# Interface swaps in a nanobody designed against AlpA

The target was the predicted DNA-binding transcriptional regulator AlpA from Mycobacteriaceae, of which the sequence used may represent one domain. The site was largely helical, combining aromatic and aliphatic side chains with charged ones.

Target sequence: MEADTHDKWLSRQELADRYGLPVKTPAGWASKGKGPRYAKFGKHVRYRLSDVLAWEGQQFDDRDRDSA

Starting nanobody (VHH) sequence: EVQLVESGGGLVQPGGSLRLSCAASGRTVRYFEMAWFRQAPGQEREFVAGINLRLGILLYADSVRGRFTNSRDNSKNTLYLQMNSLRAEDTAVYYCAALVFELDEESKGYGPYVYWGQGTLVTVSS

A model of the two together, with the target as the first chain:
């Protein structure tokens, strides 16, 4: 279960701030089909917090991640 | 180069309590999340509790909600798991994990990496 039942939307800058990273980093993830899911509202990219939390949790699902 | 060391495991009776600690050491990195996982014999590792280090958001597995409390002392880089009302099914090796962002040499950009501790055994038995 996600930690927050209210849909909250983050800009790409807000996502970057969450991680302490430059905004180009999550933009790079998106261009490579990586990182949290996002939606486009016109030209604006937005991230649902629930999708962000799911992506973060997925990083732990494979402790040493069998690469094949 | 982050090292995580768990402590506080042991033998406890049903209904008892234990407090686990996870000390993080190594170079300063961009920590964004730390979590507890556990693995019982013959079972897959499962998520127990997590905390977002920048926002203080707490997450718990349904099986432990209301009994376990996750917290962090930022001044000591230490994650705690207070486990109350322990049950036999809580018996497992408990692992601390940290999700950080480090430079990925292939992409030349920062990407997520997970570091794991060695684990601490918790046995709940009468």
């Amino acid at each position: 279960m996600e930690a927050d039942t209210h849909d909250k939307w983050l800009s790409r800058q807000e996502l970057a701030d969450r991680y302490g990273l430059p905004v180009k980093t999550p933009a790079g993830w998106a261009s490579k089909g990586k990182g949290p899911r996002y939606a486009k509202f016109g030209k604006h990219v937005r991230y649902r917090l629930s999708d962000v939390l799911a992506w973060e949790g997925q990083q732990f699902d494979d402790r040493d991640r069998d690469s094949a | 180069e982050v090292q995580l060391v768990e402590s506080g495991g042991g033998l406890v009776q049903p209904g008892g309590s234990l407090r686990l600690s996870c000390a993080a050491s190594g170079r300063t990195v961009r920590y964004f999340e730390m979590a507890w996982f556990r693995q019982a014999p013959g079972q897959e590792r499962e998520f127990v509790a997590g905390i977002n280090l920048r926002l203080g958001i707490l997450l718990y597995a349904d099986s432990v909600r209301g009994r376990f409390t996750n917290s962090r002392d930022n001044s000591k880089n230490t994650l705690y798991l207070q486990m109350n009302s322990l049950r036999a099914e809580d018996t497992a090796v408990y692992y601390c994990a940290a999700l950080v962002f480090e430079l990925d040499e292939e992409s030349k950009g920062y990407g997520p990496y997970v570091y794991w501790g060695q684990g601490t055994l918790v046995t709940v038995s009468s």

All structures and binding effects were computed rather than measured. Residues were numbered sequentially along each chain, without an antibody numbering scheme. Each candidate was made by swapping binder residues in the template, the best design up to that point.

In the starting model, the binder's CDR3 lay against target Tyr19, Leu21 and Trp29 and along the helix bearing Trp55, Glu56, Gln59 and Phe60. CDR1 and CDR2 approached the target stretch from Arg18 to Gly20, while binder Ala35, Phe37, Ala97 and Trp116 gathered around target Phe60.

## Contacts across the three CDRs

The first candidate carried Arg30→Thr/Pro112→Tyr/Val114→Leu. Arg30 had hydrogen-bonded to the backbone of target Gly20, Pro112 had rested on target Trp55 and Gln59, and Val114 on target Gln59 and Phe60. Due to these swaps, the predicted interaction was severely undermined. No reliable pose emerged, so a lost hydrogen bond could not be distinguished from crowding by the larger CDR3 residues.

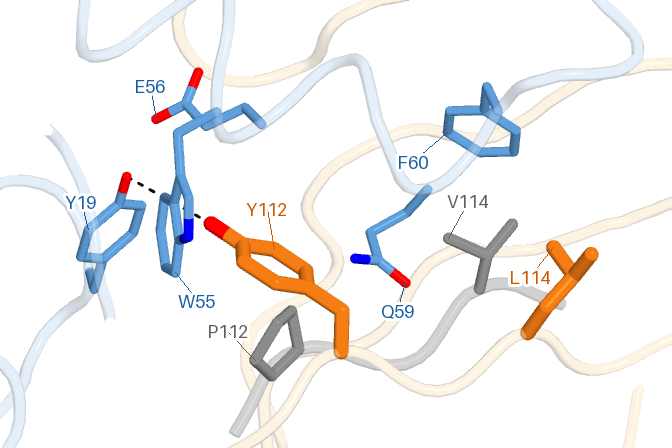
Pro112→Tyr/Val114→Leu near target Trp55, Gln59 and Phe60, with old side chains in gray, new ones in orange and target residues in blue. In every panel, a dashed line is a polar contact in that particular model; some don't hold up in repeat predictions, and the text doesn't count them.

Phe32→Tyr/Arg54→Asp/Val114→Pro altered all three CDRs. Phe32 had contacted target Tyr19 and Glu56, Arg54 target Tyr19 and Gly20, and Val114 target Gln59 and Phe60. With these swaps introduced, the computed affinity fell. The binder could not be placed with confidence. Aspartate may have lacked arginine's reach, or proline may have strained CDR3, but neither was tested alone.

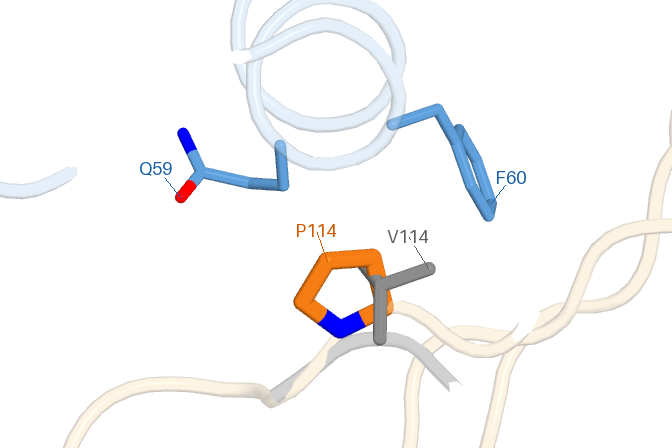
Val114→Pro beside target Gln59 and Phe60.

Phe101→Tyr added a hydroxyl to a CDR3 ring that had sat among target Tyr19, Leu21, Trp29 and Trp55. This variant was expected to bind more weakly than the template. Its pose was uncertain, but a polar group plausibly suited this hydrophobic cluster poorly, since burying a hydroxyl without a hydrogen-bond partner is costly.

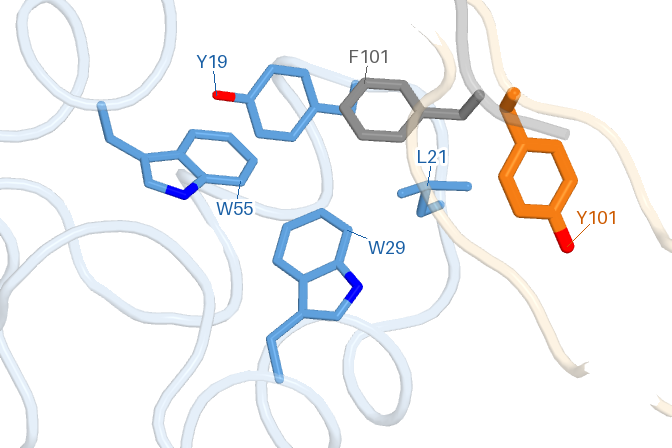
Phe101→Tyr among target Tyr19, Leu21, Trp29 and Trp55.

The next candidate combined Phe32→Lys/Ser107→Gln/Val114→Leu. Phe32 had lain against target Tyr19 and Glu56, and Val114 against target Gln59 and Phe60, whereas Ser107 in CDR3 had only grazed target Lys32. Per the model, the combination impaired recognition of the target. No dependable structure showed whether the lysine reached target Glu56, and the cause remained unassigned.

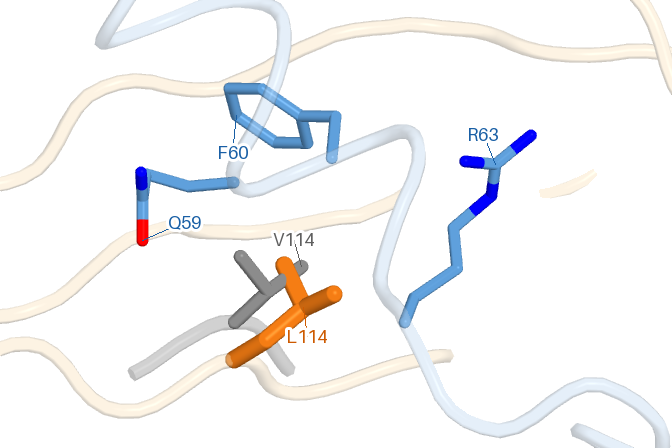
Val114→Leu beside target Gln59, Phe60 and Arg63.

Tyr110→Trp enlarged a CDR3 residue that had touched target Leu21 and formed a backbone hydrogen bond with target Trp29. The model suggested that the swap left affinity higher than before, and the candidate became the template. Trp110 kept both interactions, so no new partner explained the gain. The broader indole ring may simply have covered the same nonpolar surface more fully.

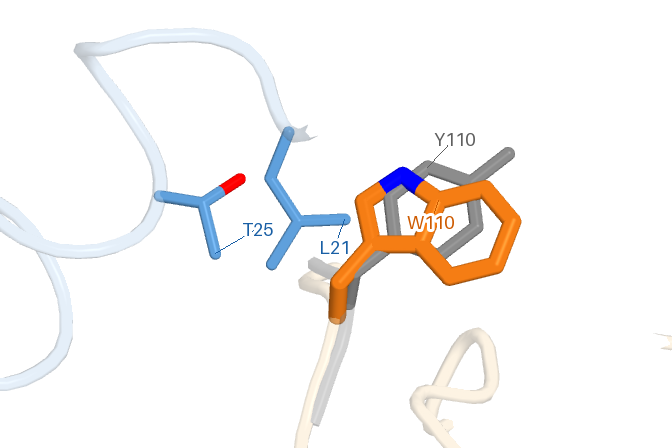
Tyr110→Trp beside target Leu21 and Thr25.

Arg30→Asp/Ala97→Pro/Val114→Ile was built on the Trp110 template. Arg30 had bonded to the backbone of target Gly20, while Ala97 and Val114 had both met target Phe60, the latter also reaching target Gln59. When the variant was assessed against the template, its predicted binding was judged far worse. No trustworthy pose resulted. Proline, which lacks a backbone hydrogen-bond donor, may have disturbed the strand entering CDR3, although either accompanying swap could have contributed.

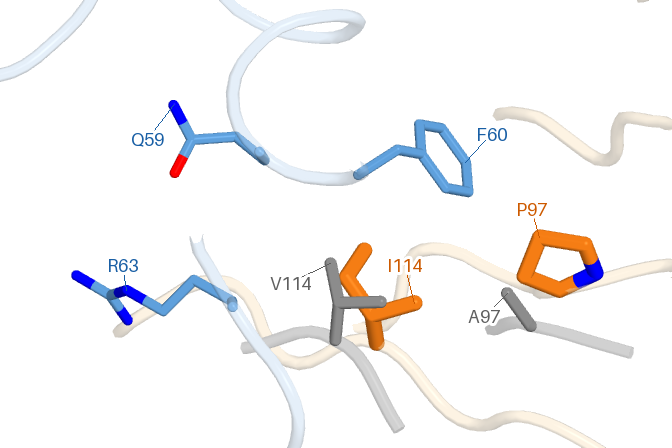
Ala97→Pro/Val114→Ile near target Gln59, Phe60 and Arg63.

## The surface around target Tyr19 and Trp55

Phe32→Leu/Asn52→Ser/Phe101→Ile replaced two rings with aliphatic groups and shortened a CDR2 residue. In this template, Phe32 had contacted target Arg18, Tyr19 and Glu56, Asn52 had brushed target Arg18, and Phe101 had occupied the hydrophobic cluster. Due to these swaps, the modelled interaction was undermined. The pose shifted, and neither Leu32 nor Ser52 held a consistent contact. Ile101 retained target Tyr19, Leu21 and Trp29 but lost Trp55, while binder Trp110 gained target Thr25. The smaller side chains apparently could not span what the rings had covered.

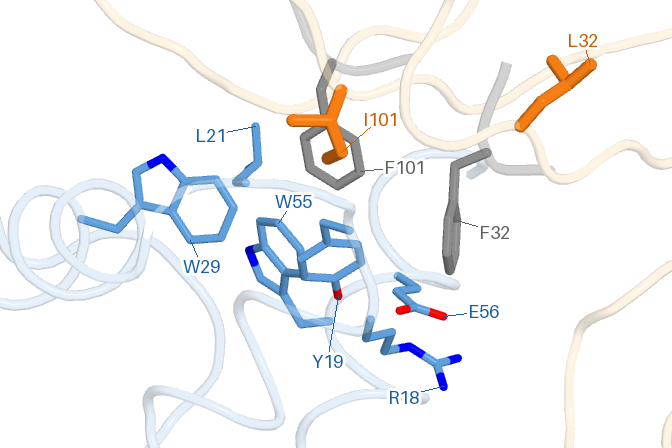
Phe32→Leu/Phe101→Ile with target Arg18, Tyr19, Leu21, Trp29, Trp55 and Glu56.

Phe32→Asp alone placed a short acid where the ring had met target Arg18, Tyr19 and Glu56. With it introduced, the predicted affinity fell. Asp32 found no lasting partner, not even target Arg18. Lost ring packing was the likely cost, perhaps compounded by repulsion from target Glu56.

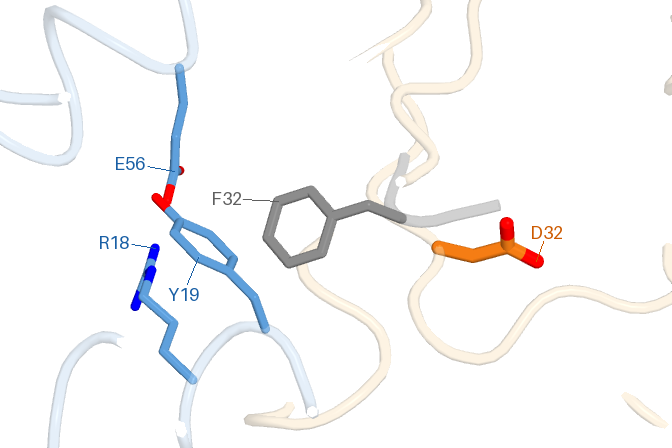
Phe32→Asp near target Arg18, Tyr19 and Glu56.

Leu99→Met/Phe101→Leu/Pro112→Tyr was confined to CDR3. Leu99 had lain on target Gln59 and Phe60, Phe101 in the hydrophobic cluster, and Pro112 on target Trp55 and Gln59. Compared with the template, the variant was expected to bind much more weakly. The model settled on no clear pose. Because all three replacements remained largely hydrophobic, the result suggested that shape mattered here as well as nonpolar character.

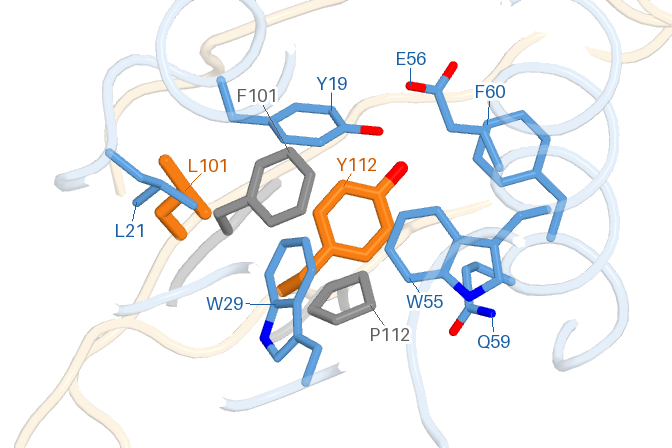
Phe101→Leu/Pro112→Tyr with target Tyr19, Leu21, Trp29, Trp55 and Gln59.

Another candidate carried Phe32→Arg/Asn52→Trp/Phe101→Ile. Both phenylalanines had contacted target Tyr19, and Phe32 had also met target Arg18, which Asn52 had only skimmed. Per the model, the swaps greatly impaired recognition of the target. No new contacts could be assigned. Added positive charge and bulk near target Arg18 may have compounded the loss of the two rings.

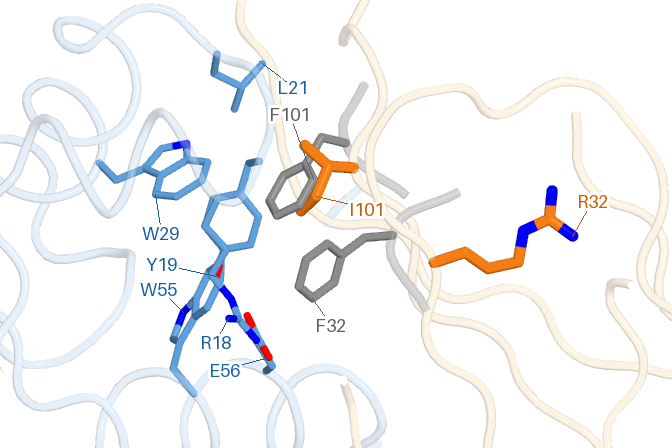
Phe32→Arg/Phe101→Ile with target Arg18, Tyr19, Trp29, Trp55 and Glu56.

Phe32→Tyr/Ala97→Arg/Leu99→Val changed the ring beside target Arg18, Tyr19 and Glu56, together with two CDR3 residues that had touched target Phe60. The model suggested that this left affinity far lower than before. The binding geometry was unresolved. A long, charged arginine was plausibly hard to fit where alanine had met an aromatic ring, but its effect was not isolated.

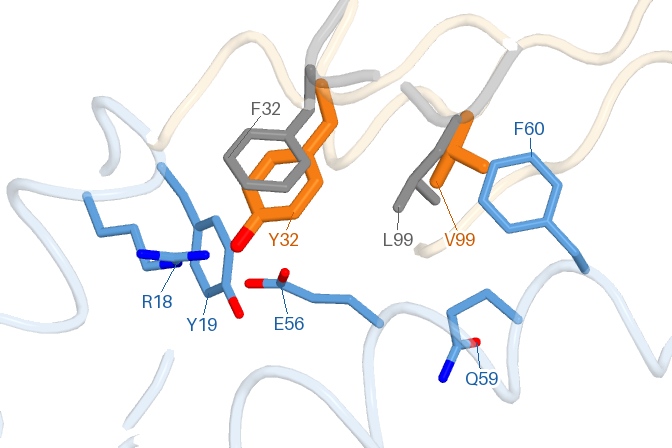
Phe32→Tyr/Leu99→Val, laid onto the template's pose, with target Arg18, Tyr19, Glu56, Gln59 and Phe60.

Phe32→Tyr/Phe101→Asp/Pro112→Gly altered both rings that had contacted target Tyr19 and the proline that had rested on target Trp55 and Gln59. Set against the template, the variant's computed binding was judged far worse. It yielded no credible pose. A carboxylate in the hydrophobic cluster would be costly to strip of water, and glycine may have loosened CDR3 while removing a packing surface.

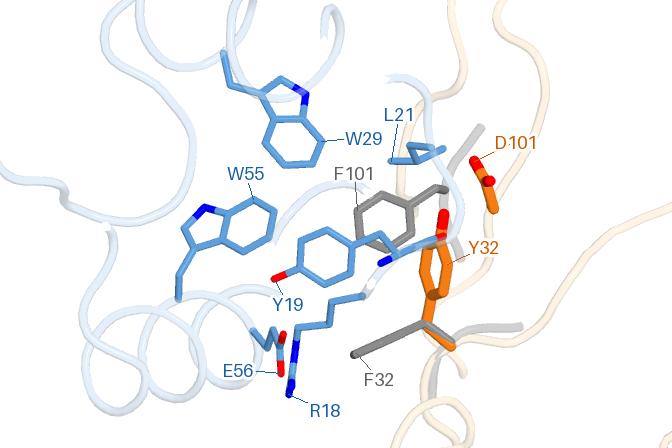
Phe32→Tyr/Phe101→Asp, laid onto the template's pose, with target Tyr19, Leu21, Trp29 and Trp55.

## The helical face bearing target Glu56 and Phe60

Leu99→Val shortened the CDR3 side chain that had contacted target Gln59 and Phe60. Due to this single swap, the predicted interaction was severely undermined. The binder's placement became uncertain. Valine branches closer to the backbone and probably could not reproduce leucine's reach toward the helix.

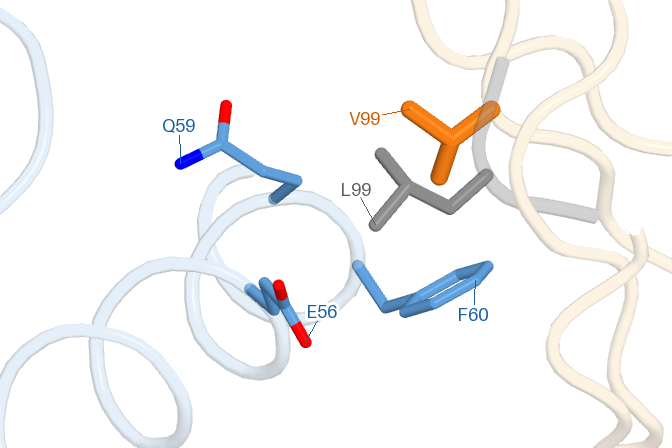
Leu99→Val beside target Glu56, Gln59 and Phe60.

Phe32→Leu was then tested alone, exchanging the ring that had met target Arg18, Tyr19 and Glu56 for a branched hydrocarbon. With it introduced, the modelled affinity fell sharply. No reliable complex was obtained, but hydrophobicity alone seemed insufficient to replace the flat ring. The contacts did not explain why leucine fared worse than aspartate, or worse alone than in the earlier triple swap.

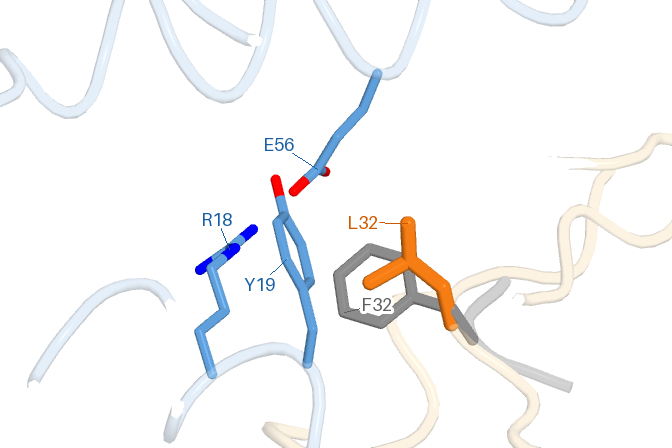
Phe32→Leu near target Arg18, Tyr19 and Glu56.

Ala35→Tyr enlarged a residue at the end of CDR1 that had only lightly touched target Phe60 in this template. The variant was expected to bind far more weakly. Its pose could not be established. With binder Phe37, Leu99 and Trp116 already around target Phe60, there was probably no room for another ring.

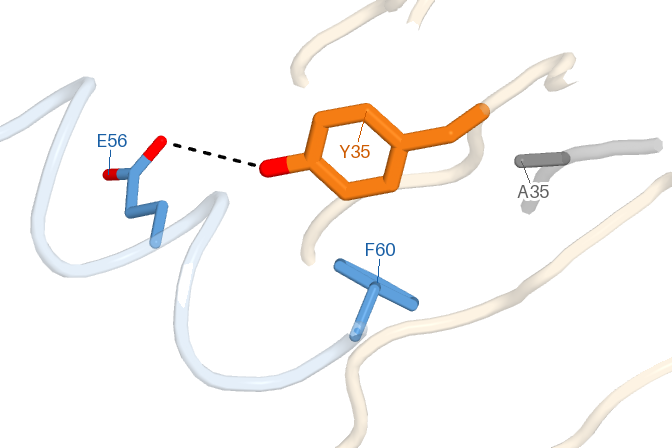
Ala35→Tyr near target Glu56 and Phe60.

## The flanks at target Arg18 and Lys32

Phe32→Asp/Leu55→Asp/Gly111→Asp put an acid in each CDR. Phe32 had contacted target Arg18, Tyr19 and Glu56, whereas Leu55 and Gly111 had made only glancing contact with target Arg18 and Trp29, respectively. Per the model, the combination enhanced recognition of the target, and all three swaps joined Trp110 in the template.

In a shifted pose, Asp55 lay against target Arg18 and formed a salt bridge with it, Asp111 paired with target Lys34, and Asp32 had no stable contact. Target Arg18 also gained a salt bridge with binder Glu33, while binder Asn52 leaned on it and bonded to its backbone. Binder Arg54 lost its hydrogen bonds to the backbone of target Asp17 and Arg18. Since Phe32→Asp alone had been unfavorable, the gain probably arose from one or both of the other acids, which turned marginal contacts into charge pairs.

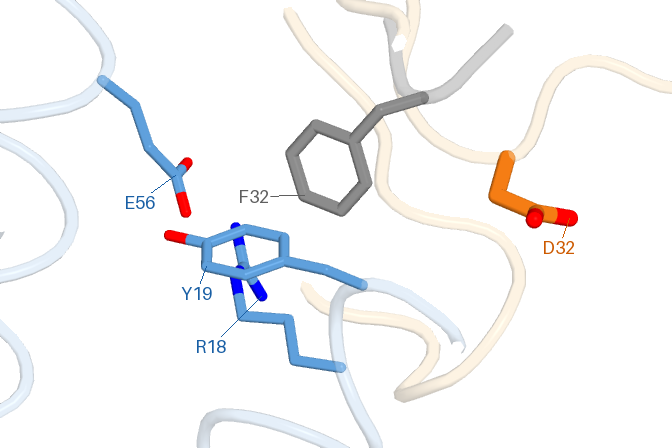
Phe32→Asp with target Arg18, Tyr19 and Glu56.

Glu33→Ile/Lys108→Gly/Gly109→Leu followed. Glu33 in CDR1 had paired with target Arg18 but also sat near the like charge of target Glu56, and neither CDR3 residue had engaged the target consistently. The model suggested that the swaps left affinity higher than before, and they were retained.

Ile33 nestled against target Tyr19 and Phe60, Leu109 met target Gly28 and Lys32, and Gly108 grazed target Lys24. Binder Trp110 added contact with target Pro22 and a backbone hydrogen bond with target Thr25. Binder Asp55 lost its packing against target Arg18 but kept the salt bridge. Relief of repulsion and added nonpolar contact together probably outweighed the loss of Glu33's charge pair, although the swaps were not separated.

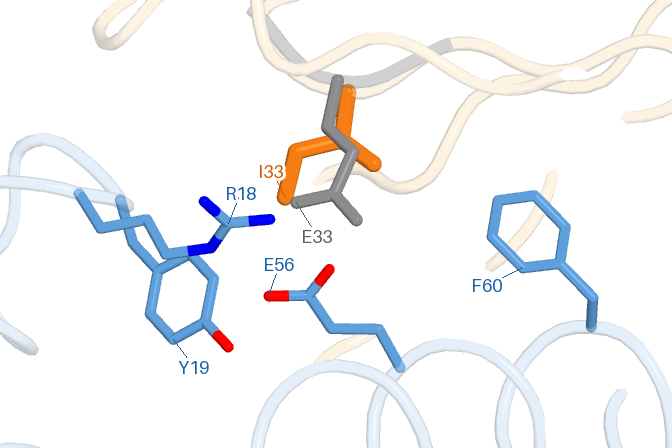
Glu33→Ile among target Arg18, Tyr19, Glu56 and Phe60.

## The interface as a whole

This last candidate was the best overall. It carried Phe32→Asp/Glu33→Ile/Leu55→Asp/Lys108→Gly/Gly109→Leu/Tyr110→Trp/Gly111→Asp and was predicted to bind far better than the starting nanobody, with moderate confidence in the modelled interface.

Final sequence: EVQLVESGGGLVQPGGSLRLSCAASGRTVRYDIMAWFRQAPGQEREFVAGINLRDGILLYADSVRGRFTNSRDNSKNTLYLQMNSLRAEDTAVYYCAALVFELDEESGLWDPYVYWGQGTLVTVSS

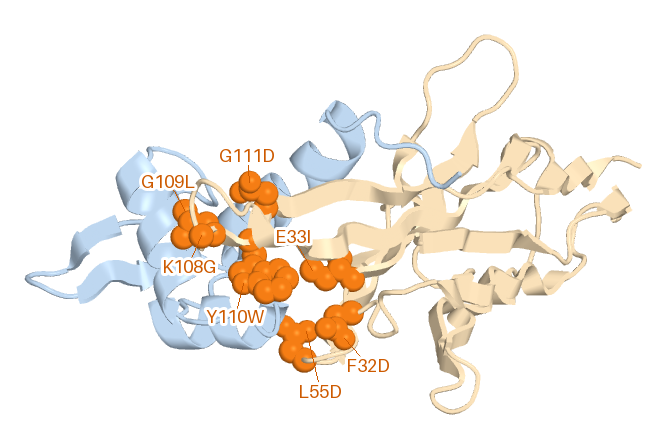
The final complex, with the target in pale blue, the binder in pale orange and side chains that differ from the start as orange spheres.

The predictions favored a closely fitted hydrophobic center. Binder position 101 was best served by phenylalanine, set among target Tyr19, Leu21, Trp29 and Trp55, and position 99 by leucine, reaching target Gln59 and Phe60. Alanines at binder positions 35 and 97 also met target Phe60, alongside binder Ile33, Phe37, Val114 and Trp116. Binder Arg30, Ala97, Pro112 and Val114 appeared worth keeping, although they were changed only in combinations.

Around that center, the predictions favored tryptophan at binder position 110, against target Leu21, Pro22 and Thr25. On the evidence of grouped swaps, they also favored nonpolar side chains at binder positions 33 and 109, and acids at 55 and 111 facing target Arg18 and Lys34. They argued against polarity at binder position 101, a shorter side chain at 99 and bulk at 35, and against removing the ring at 32 without compensating contacts elsewhere.